A phenylalanine sits at the end of a short helix in 7,8-dihydroneopterin aldolase, and the 83-residue minibinder in this story began with its helices gathered around that ring. All the structures and binding effects described here were computed, and none was measured.

The bacterial target's sequence: MNTLRLKNMKIFAYHGVNNYEKKFGAEFQIDLEITYDNNKSFISDKLKDVINYEEVYVDVEYCVKENKYNLIEALAEEILNFIMLKYTVVETSVVRVRKPFAPIKGIFDNIEFEIAKKRSDYE

The starting binder's sequence: GNAEDRNKILQLRQSLTHQARESESAEEFEEAVEKFKEDVEEDEDLPGFKVKAEKDGDVFDVTISYEGDEGLSVTLRFRIRDR

Computed backbone of the complex, before any changes:
Amino acid sequence: MNTLRLKNMKIFAYHGVNNYEKKFGAEFQIDLEITYDNNKSFISDKLKDVINYEEVYVDVEYCVKENKYNLIEALAEEILNFIMLKYTVVETSVVRVRKPFAPIKGIFDNIEFEIAKKRSDYE
Amino acid sequence: GNAEDRNKILQLRQSLTHQARESESAEEFEEAVEKFKEDVEEDEDLPGFKVKAEKDGDVFDVTISYEGDEGLSVTLRFRIRDR
Repeated sequence: MNTLRLKNMKIFAYHGVNNYEKKFGAEFQIDLEITYDNNKSFISDKLKDVINYEEVYVDVEYCVKENKYNLIEALAEEILNFIMLKYTVVETSVVRVRKPFAPIKGIFDNIEFEIAKKRSDYE
Repeated sequence: GNAEDRNKILQLRQSLTHQARESESAEEFEEAVEKFKEDVEEDEDLPGFKVKAEKDGDVFDVTISYEGDEGLSVTLRFRIRDR
């Protein structure tokens, strides 16, 4: 069982409940962790034998930029579903979405939502 | 409250910084700043927020402030070079 992590992907987007959030946007931070068992040796040194992390980044960026959600929970689930449906070799996935400057009365760095699913959740 | 308005200023700062990064010329950023000022000052969710911009060549000084608290403001300096 192998793990690939894309840590702290910073993607500017326009998610949020309030109109000013939708209008002005923010830099969201995304973590993606995926596990898989490809039954192949990595010593082959062939790109086709691994999950292409460049393609994964582009897919995450697409989910974040081409959608406009009110809730970071919905964004996180969209990313997770897209990854699990496209990369069928993936056994488990974890997505974390961090939203800066949440419109609440408090002092903190950000709000983070984490969602995790496994292959059986899709069958 | 004050924390909520601080968070709004910080988000506006991040938005303007993003627009500066996306601008390919000082003229493009000047137009973006003018629109940013209009959008901020007309937004119903941002009562009392103001934007003041000063340009000197390719250098911009932009202040985002909340009028209900005279100590609540941020000033950013951008240098935009043509690409």

That phenylalanine was the target's F24. The binder's first helix ran past it and the target's Y20, reaching a strand at E27 and a loop around F101, while its second helix and the following loop also met the Y20 and F24 patch. Each trial made substitutions in the current lead, the best binder up to that point.

With Q14->R + L46->V, the first trial, the binder was predicted to bind far less avidly. Arginine formed a salt bridge with the target's E27 but gave up glutamine's hydrogen bond to that residue's backbone and its contacts with A26 and F101. The shorter valine still reached target Y20, but no longer F24. The new charge pair apparently could not cover those losses.

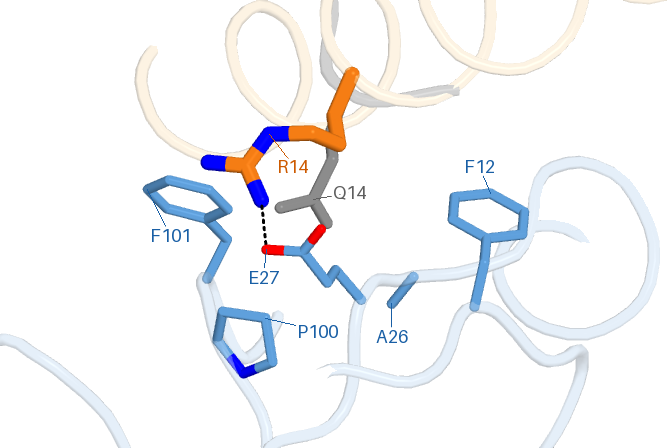
Q14->R, with the old side chain in gray, the new one in orange, and target residues including A26, E27 and F101 in blue. Each close-up shows one of several predicted models, with close polar atoms joined by dashes; a bond that most other predictions lack is treated as absent in the text.

In the second trial, E4->H + N7->Q + L10->I + L12->F was predicted to weaken binding. Histidine found no steady partner, Q7 added a hydrogen bond to the target's P100 backbone, and the new phenylalanine stayed against target F24. Isoleucine moved from the target's F101 to A102, and the binder's Q11 and Q14 also left F101, so poorer coverage of that ring may have been the cost.

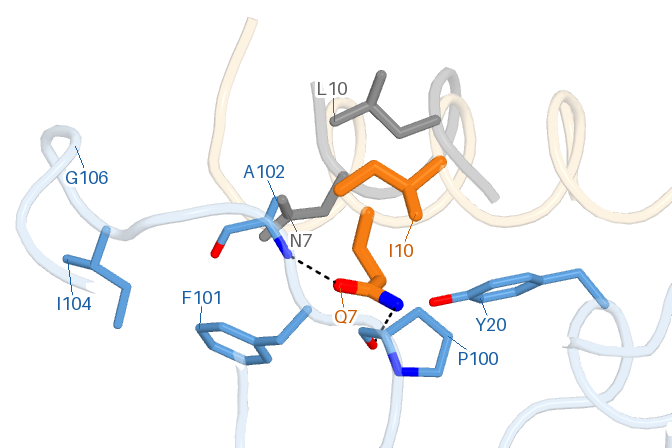
N7->Q + L10->I beside the target's P100, F101 and A102.

The computed binding verdict on E4->L + K8->V: improved. Glutamate had only grazed the target's P103 to K105 stretch, whereas leucine settled against P103. Valine kept lysine's contact with target Y20. Nonpolar side chains plausibly suited these proline and tyrosine rings better than charged ones, which are costly to shield from water. Both substitutions were carried forward.

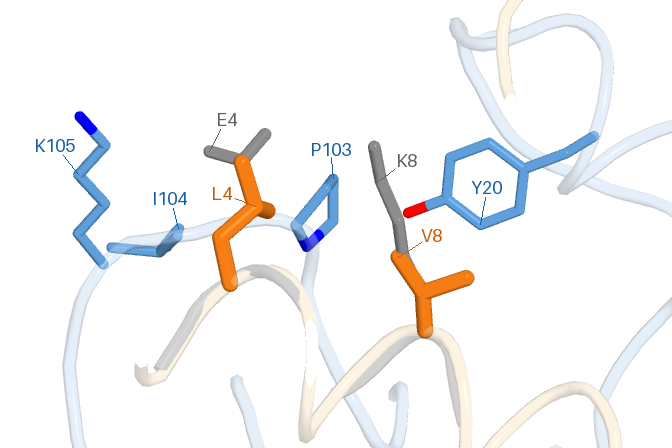
E4->L + K8->V with the target's Y20, P103, I104 and K105.

Next came L10->M + S15->V, and modelled binding worsened sharply. Methionine lay against the target's F101 as leucine had. Valine still touched target F24 but, having no hydroxyl, lost serine's hydrogen bond to its backbone. That bond was the likelier explanation, although the two changes were not separated.

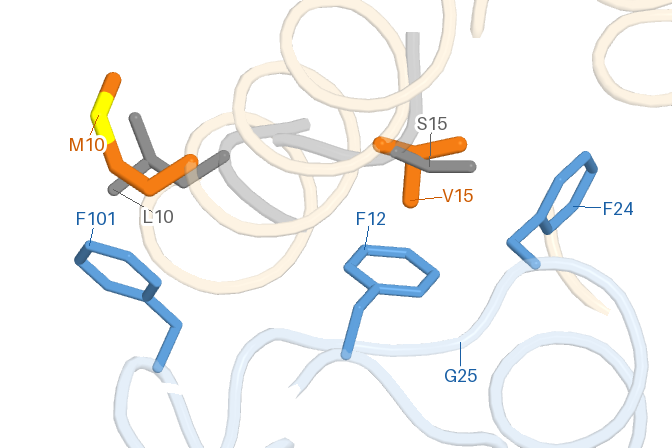
S15->V + L10->M near the target's F24, G25 and F101.

Judged against the current lead, the D45->E + P47->K variant had a firmer predicted hold. Aspartate had only brushed the target's N19. Glutamate, one carbon longer, lay along N18, N19 and Y20 and hydrogen-bonded to the backbone of N19 and Y20. These begin a target helix, where exposed amides typically welcome a carboxylate. Neither proline nor lysine at binder position 47 made lasting contact. Both substitutions joined the lead.

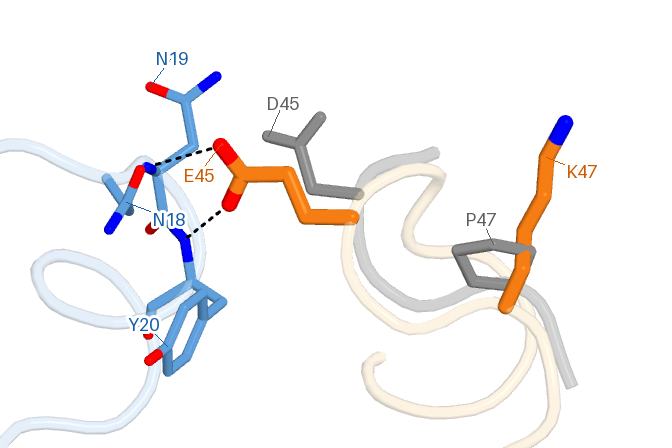
D45->E + P47->K with the target's N18, N19 and Y20.

Under A3->V + N7->M + L12->F + D39->M, predicted affinity went down. In the current lead, N7 was hydrogen-bonded to the backbone of the target's I104 and G106, a role methionine could not fill. Valine moved from target K105 and G106 to P103, while binder positions 12 and 39 kept their partners. The whole binder shifted, taking its L4 over to target Y20, perhaps because the asparagine anchor was gone.

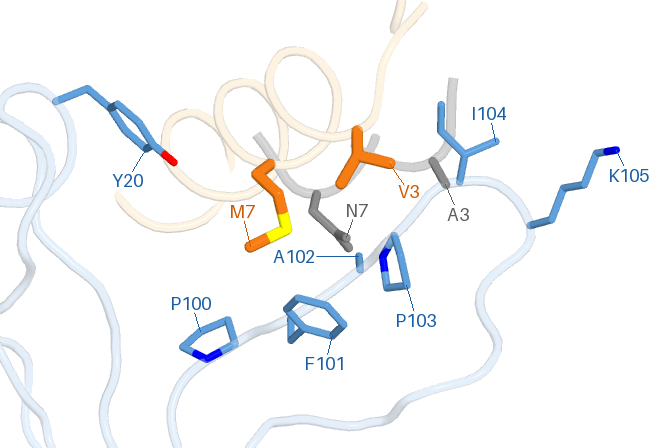
N7->M + A3->V along the target's loop from P100 to K105.

With Q11->H + L46->F, the binder was expected to bind much less avidly. Histidine kept the hydrogen bond to the target's G25 backbone and touched more of its surroundings, and phenylalanine retained target Y20 and F24. Farther away, the binder's A3 lost target K105 and G106, and its N7 lost the bond to I104. The bulkier rings may have nudged the helix off that loop.

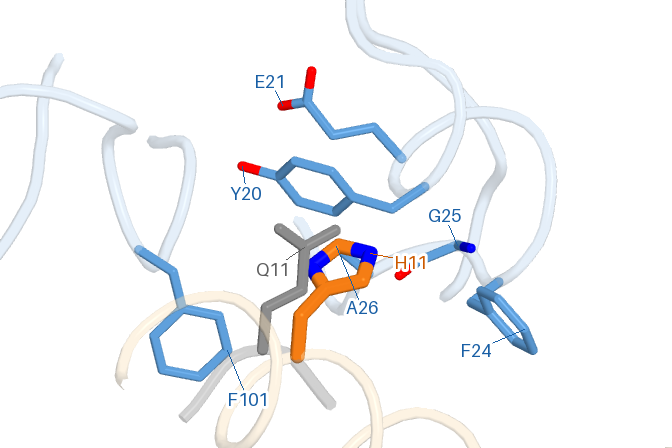
Q11->H among the target's Y20, E21, G25, A26 and F101.

In the eighth trial, Q11->E + E45->F was predicted to weaken binding. E11 traded the target's G25 backbone for a hydrogen bond to Y20 and brought a negative charge close to target E21. F45 touched target Y20 and P103 but could not keep glutamate's backbone bonds. Repulsion and lost hydrogen bonds could both have contributed.

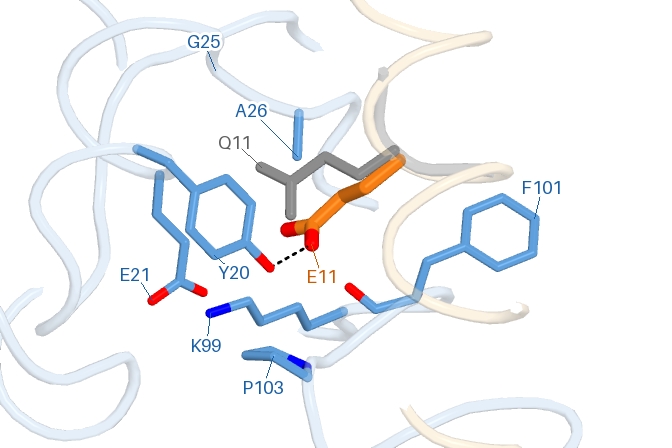
Q11->E with the target's Y20, E21, G25 and F101.

For N7->A + Q11->D + H18->Q + V40->T, the computed verdict was much worse binding. The original side chains had engaged the target's backbone at G25, I104 and G106, along with its F12, F24 and F101 rings. The variant could not be placed reliably on the target, so there were no new contacts to interpret.

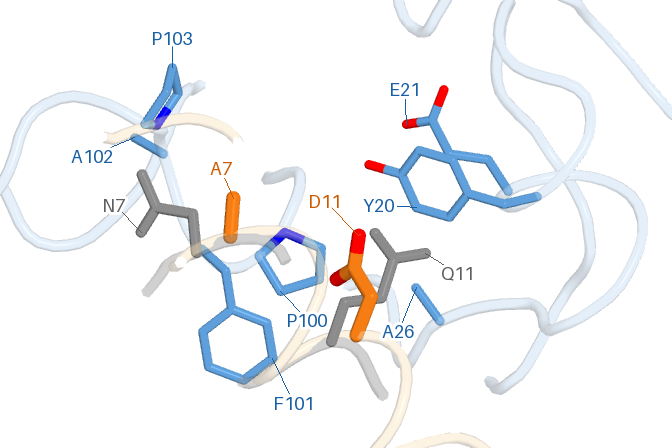
Q11->D + N7->A with target residues including Y20, E21, A26 and F101.

Then came Q14->E + K55->R, and predicted binding worsened. Glutamate preserved glutamine's contacts, including the hydrogen bond to the target's E27 backbone, but set its charge beside that acidic residue. Binder position 55 had no steady target contact before or after, leaving repulsion as the simplest reading.

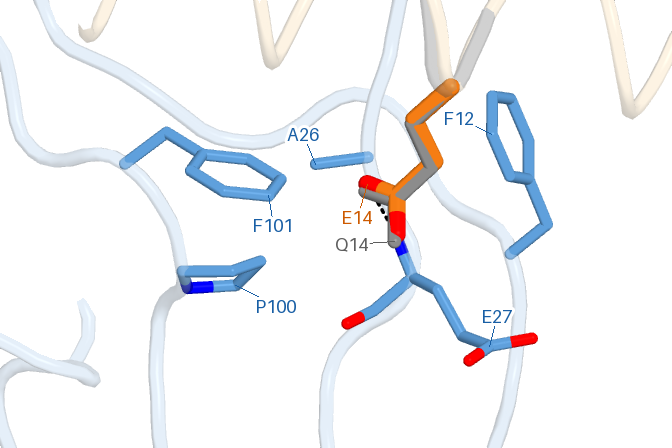
Q14->E beside the target's A26, E27 and F101.

Compared with the current lead, A3->P + V8->I + L10->M + F78->V gave a firmer modelled hold. Proline, often comfortable in a helix's first turn, kept the target's K105 and G106 and added I107, while the binder's L4 gained K105. Isoleucine stayed on target Y20, methionine stayed on F101, and binder position 78 remained outside the interface. A closer fit to the loop may have outweighed the contacts shed by the binder's Q11 and Q14. All four substitutions were kept.

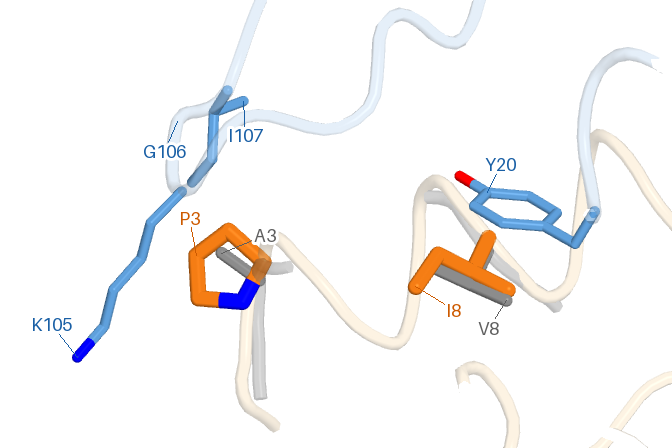
A3->P + V8->I with the target's Y20, K105, G106 and I107.

Under Q11->L + Q14->E, computed affinity fell. Leucine leaned on the target's Y20, with no polar group to continue the bond to G25. Glutamate again held the backbone of target E27 while facing its like charge. Either change could have accounted for the decline.

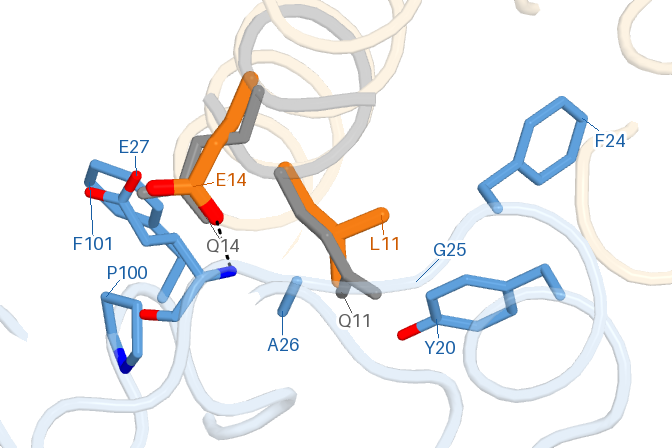
Q14->E + Q11->L near the target's Y20, G25, A26 and E27.

With D39->Y + L46->F, the prediction was for far less avid binding. Tyrosine kept the target's K23 and F24, and phenylalanine kept Y20 and F24, but the binder's E45 lost its backbone bonds to target N19 and Y20. Extra bulk may have dislodged that neighbouring glutamate.

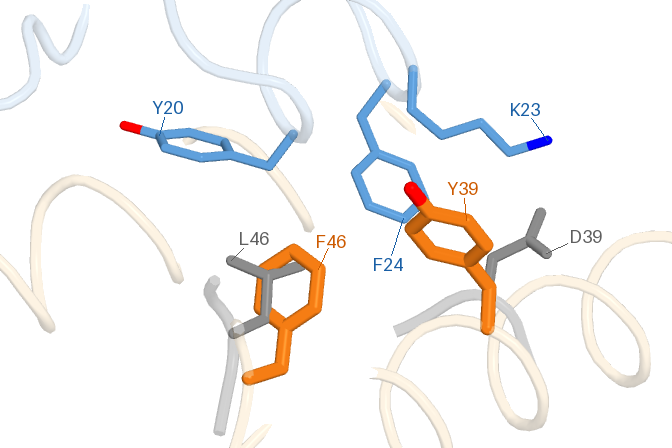
D39->Y + L46->F around the target's Y20, K23 and F24.

In the fourteenth trial, F36->L + L46->I was predicted to weaken binding. Both binder positions still touched the target's F24, and isoleucine also retained Y20. The contacts did not explain this result, though a smaller or differently branched side chain can meet the same partners less snugly.

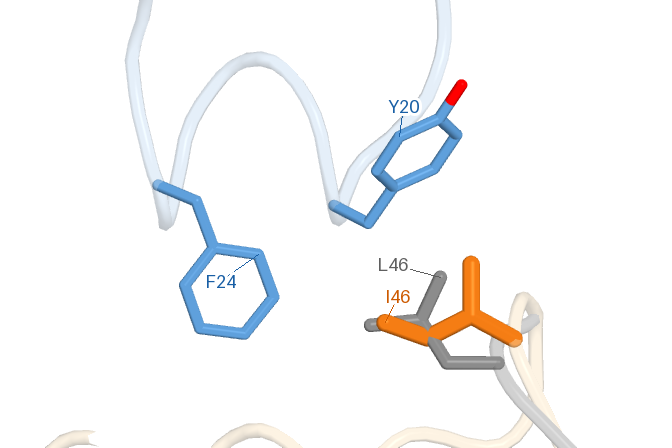
L46->I against the target's Y20 and F24.

The modelled binding verdict on L4->A + Q11->M: greatly worsened. Leucine had spanned the target's P103, I104 and K105, whereas alanine reached only I104, and the binder's P3 slipped off I107. Methionine touched target Y20, E21, F24 and F101 but forfeited the G25 hydrogen bond. Its broader reach seemingly could not offset that loss and a looser grip on the loop.

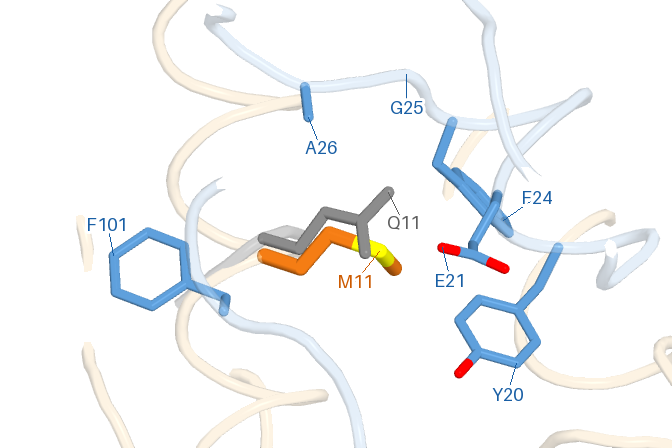
Q11->M among the target's Y20, E21, F24, G25 and F101.

When N7->G + S15->M was tried, computed binding worsened greatly. Glycine, which also tends to destabilize helices, lost the bonds to the target's I104 and G106, left F108 and scarcely reached F101. Methionine touched target F12 and F24 without serine's hydrogen bond. Both positions thus lost their links to the target backbone, a likely cause.

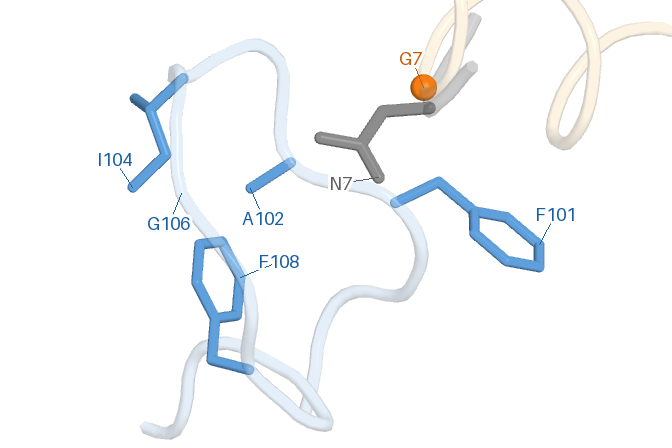
N7->G with the target's F101, I104, G106 and F108.

Set against the current lead, the L12->M + Q14->R variant had a looser predicted hold. Methionine remained on the target's F24. Arginine again exchanged the backbone bond at target E27 for a salt bridge, while the binder's R21 lost its own bridge to E27. The new pairing may simply have displaced an existing one.

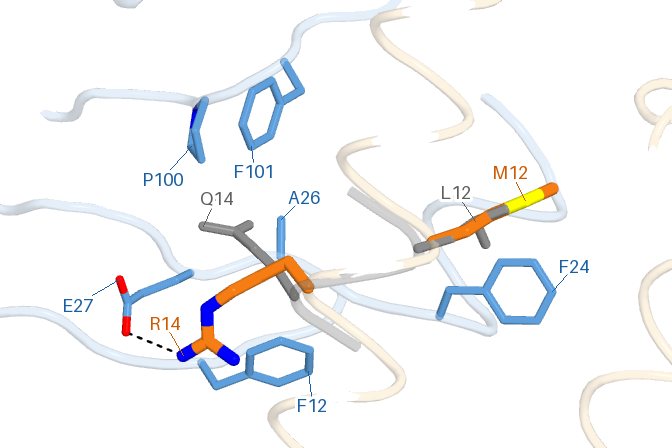
Q14->R + L12->M beside the target's F12, F24 and E27.

Under P3->D + I8->V + Q14->M + V40->M, expected affinity dropped. Aspartate lacked proline's contact with the target's I107, and M14 lay across target A26, E27, P100 and F101 without bonding to the backbone. Binder positions 8 and 40 kept their partners. Added nonpolar contact again seemed a poor exchange for a hydrogen bond, though no substitution was isolated.

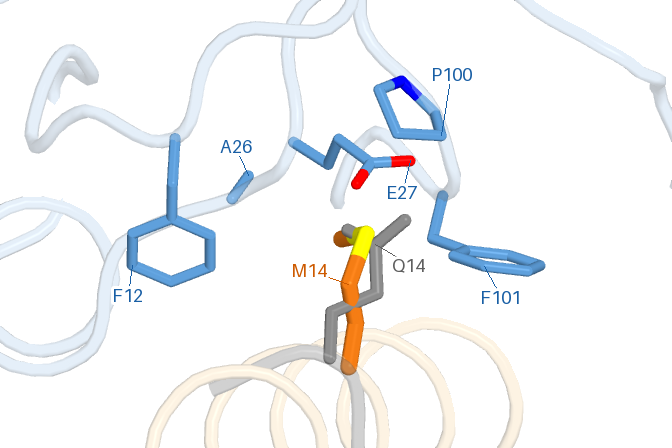
Q14->M with the target's A26, E27, P100 and F101.

With P3->A + N7->S + L12->F + L46->E, the binder was predicted to bind much less avidly. Alanine lost the target's I107, and serine, shorter than asparagine, missed the backbone of I104 and G106. The new phenylalanine stayed on target F24, but E46 left it and put a charge where leucine had met aromatic rings. The binder's L4 and E45 also lost contacts, suggesting that both patches had loosened.

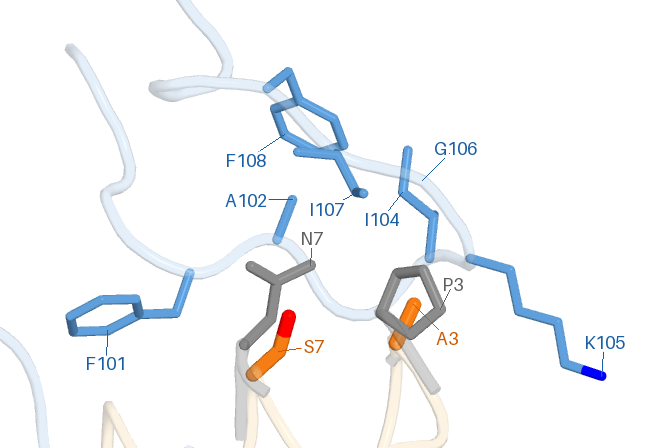
N7->S + P3->A with the target's F101, I104, G106 and I107.

The best design overall came from the eleventh trial. It carried A3->P + E4->L + K8->I + L10->M + D45->E + P47->K + F78->V relative to the start and was predicted to bind far better, with a confidently modelled interface.

Its sequence: GNPLDRNIIMQLRQSLTHQARESESAEEFEEAVEKFKEDVEEDEELKGFKVKAEKDGDVFDVTISYEGDEGLSVTLRVRIRDR

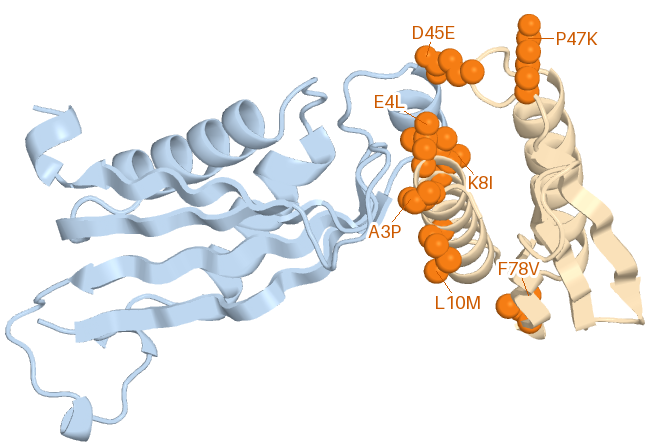
The final complex, with the target in pale blue, the binder in pale orange and side chains that differ from the start as orange spheres.

The predictions favored a binder whose polar side chains reached the target's backbone: N7 to target I104 and G106, Q11 to G25, Q14 to E27, S15 to F24, and E45 to N19 and Y20. Every variant that replaced one of these fared worse, although always alongside other substitutions.

Around those bonds, they favored closely fitted nonpolar side chains. The binder's P3 and L4 covered the target loop from P103 to I107, its I8 met Y20, and its M10 met F101. Binder residues L12, F36, V40 and L46 surrounded target F24, and no variant with a smaller, larger, rebranched or charged residue at position 46 came out ahead.

The predictions argued against acidic residues at binder positions 11 and 14, close to the target's E21 and E27, and against extra aromatic bulk around target F24. Most consistently, they argued against giving up a hydrogen bond to the target's backbone in return for a salt bridge or more nonpolar contact.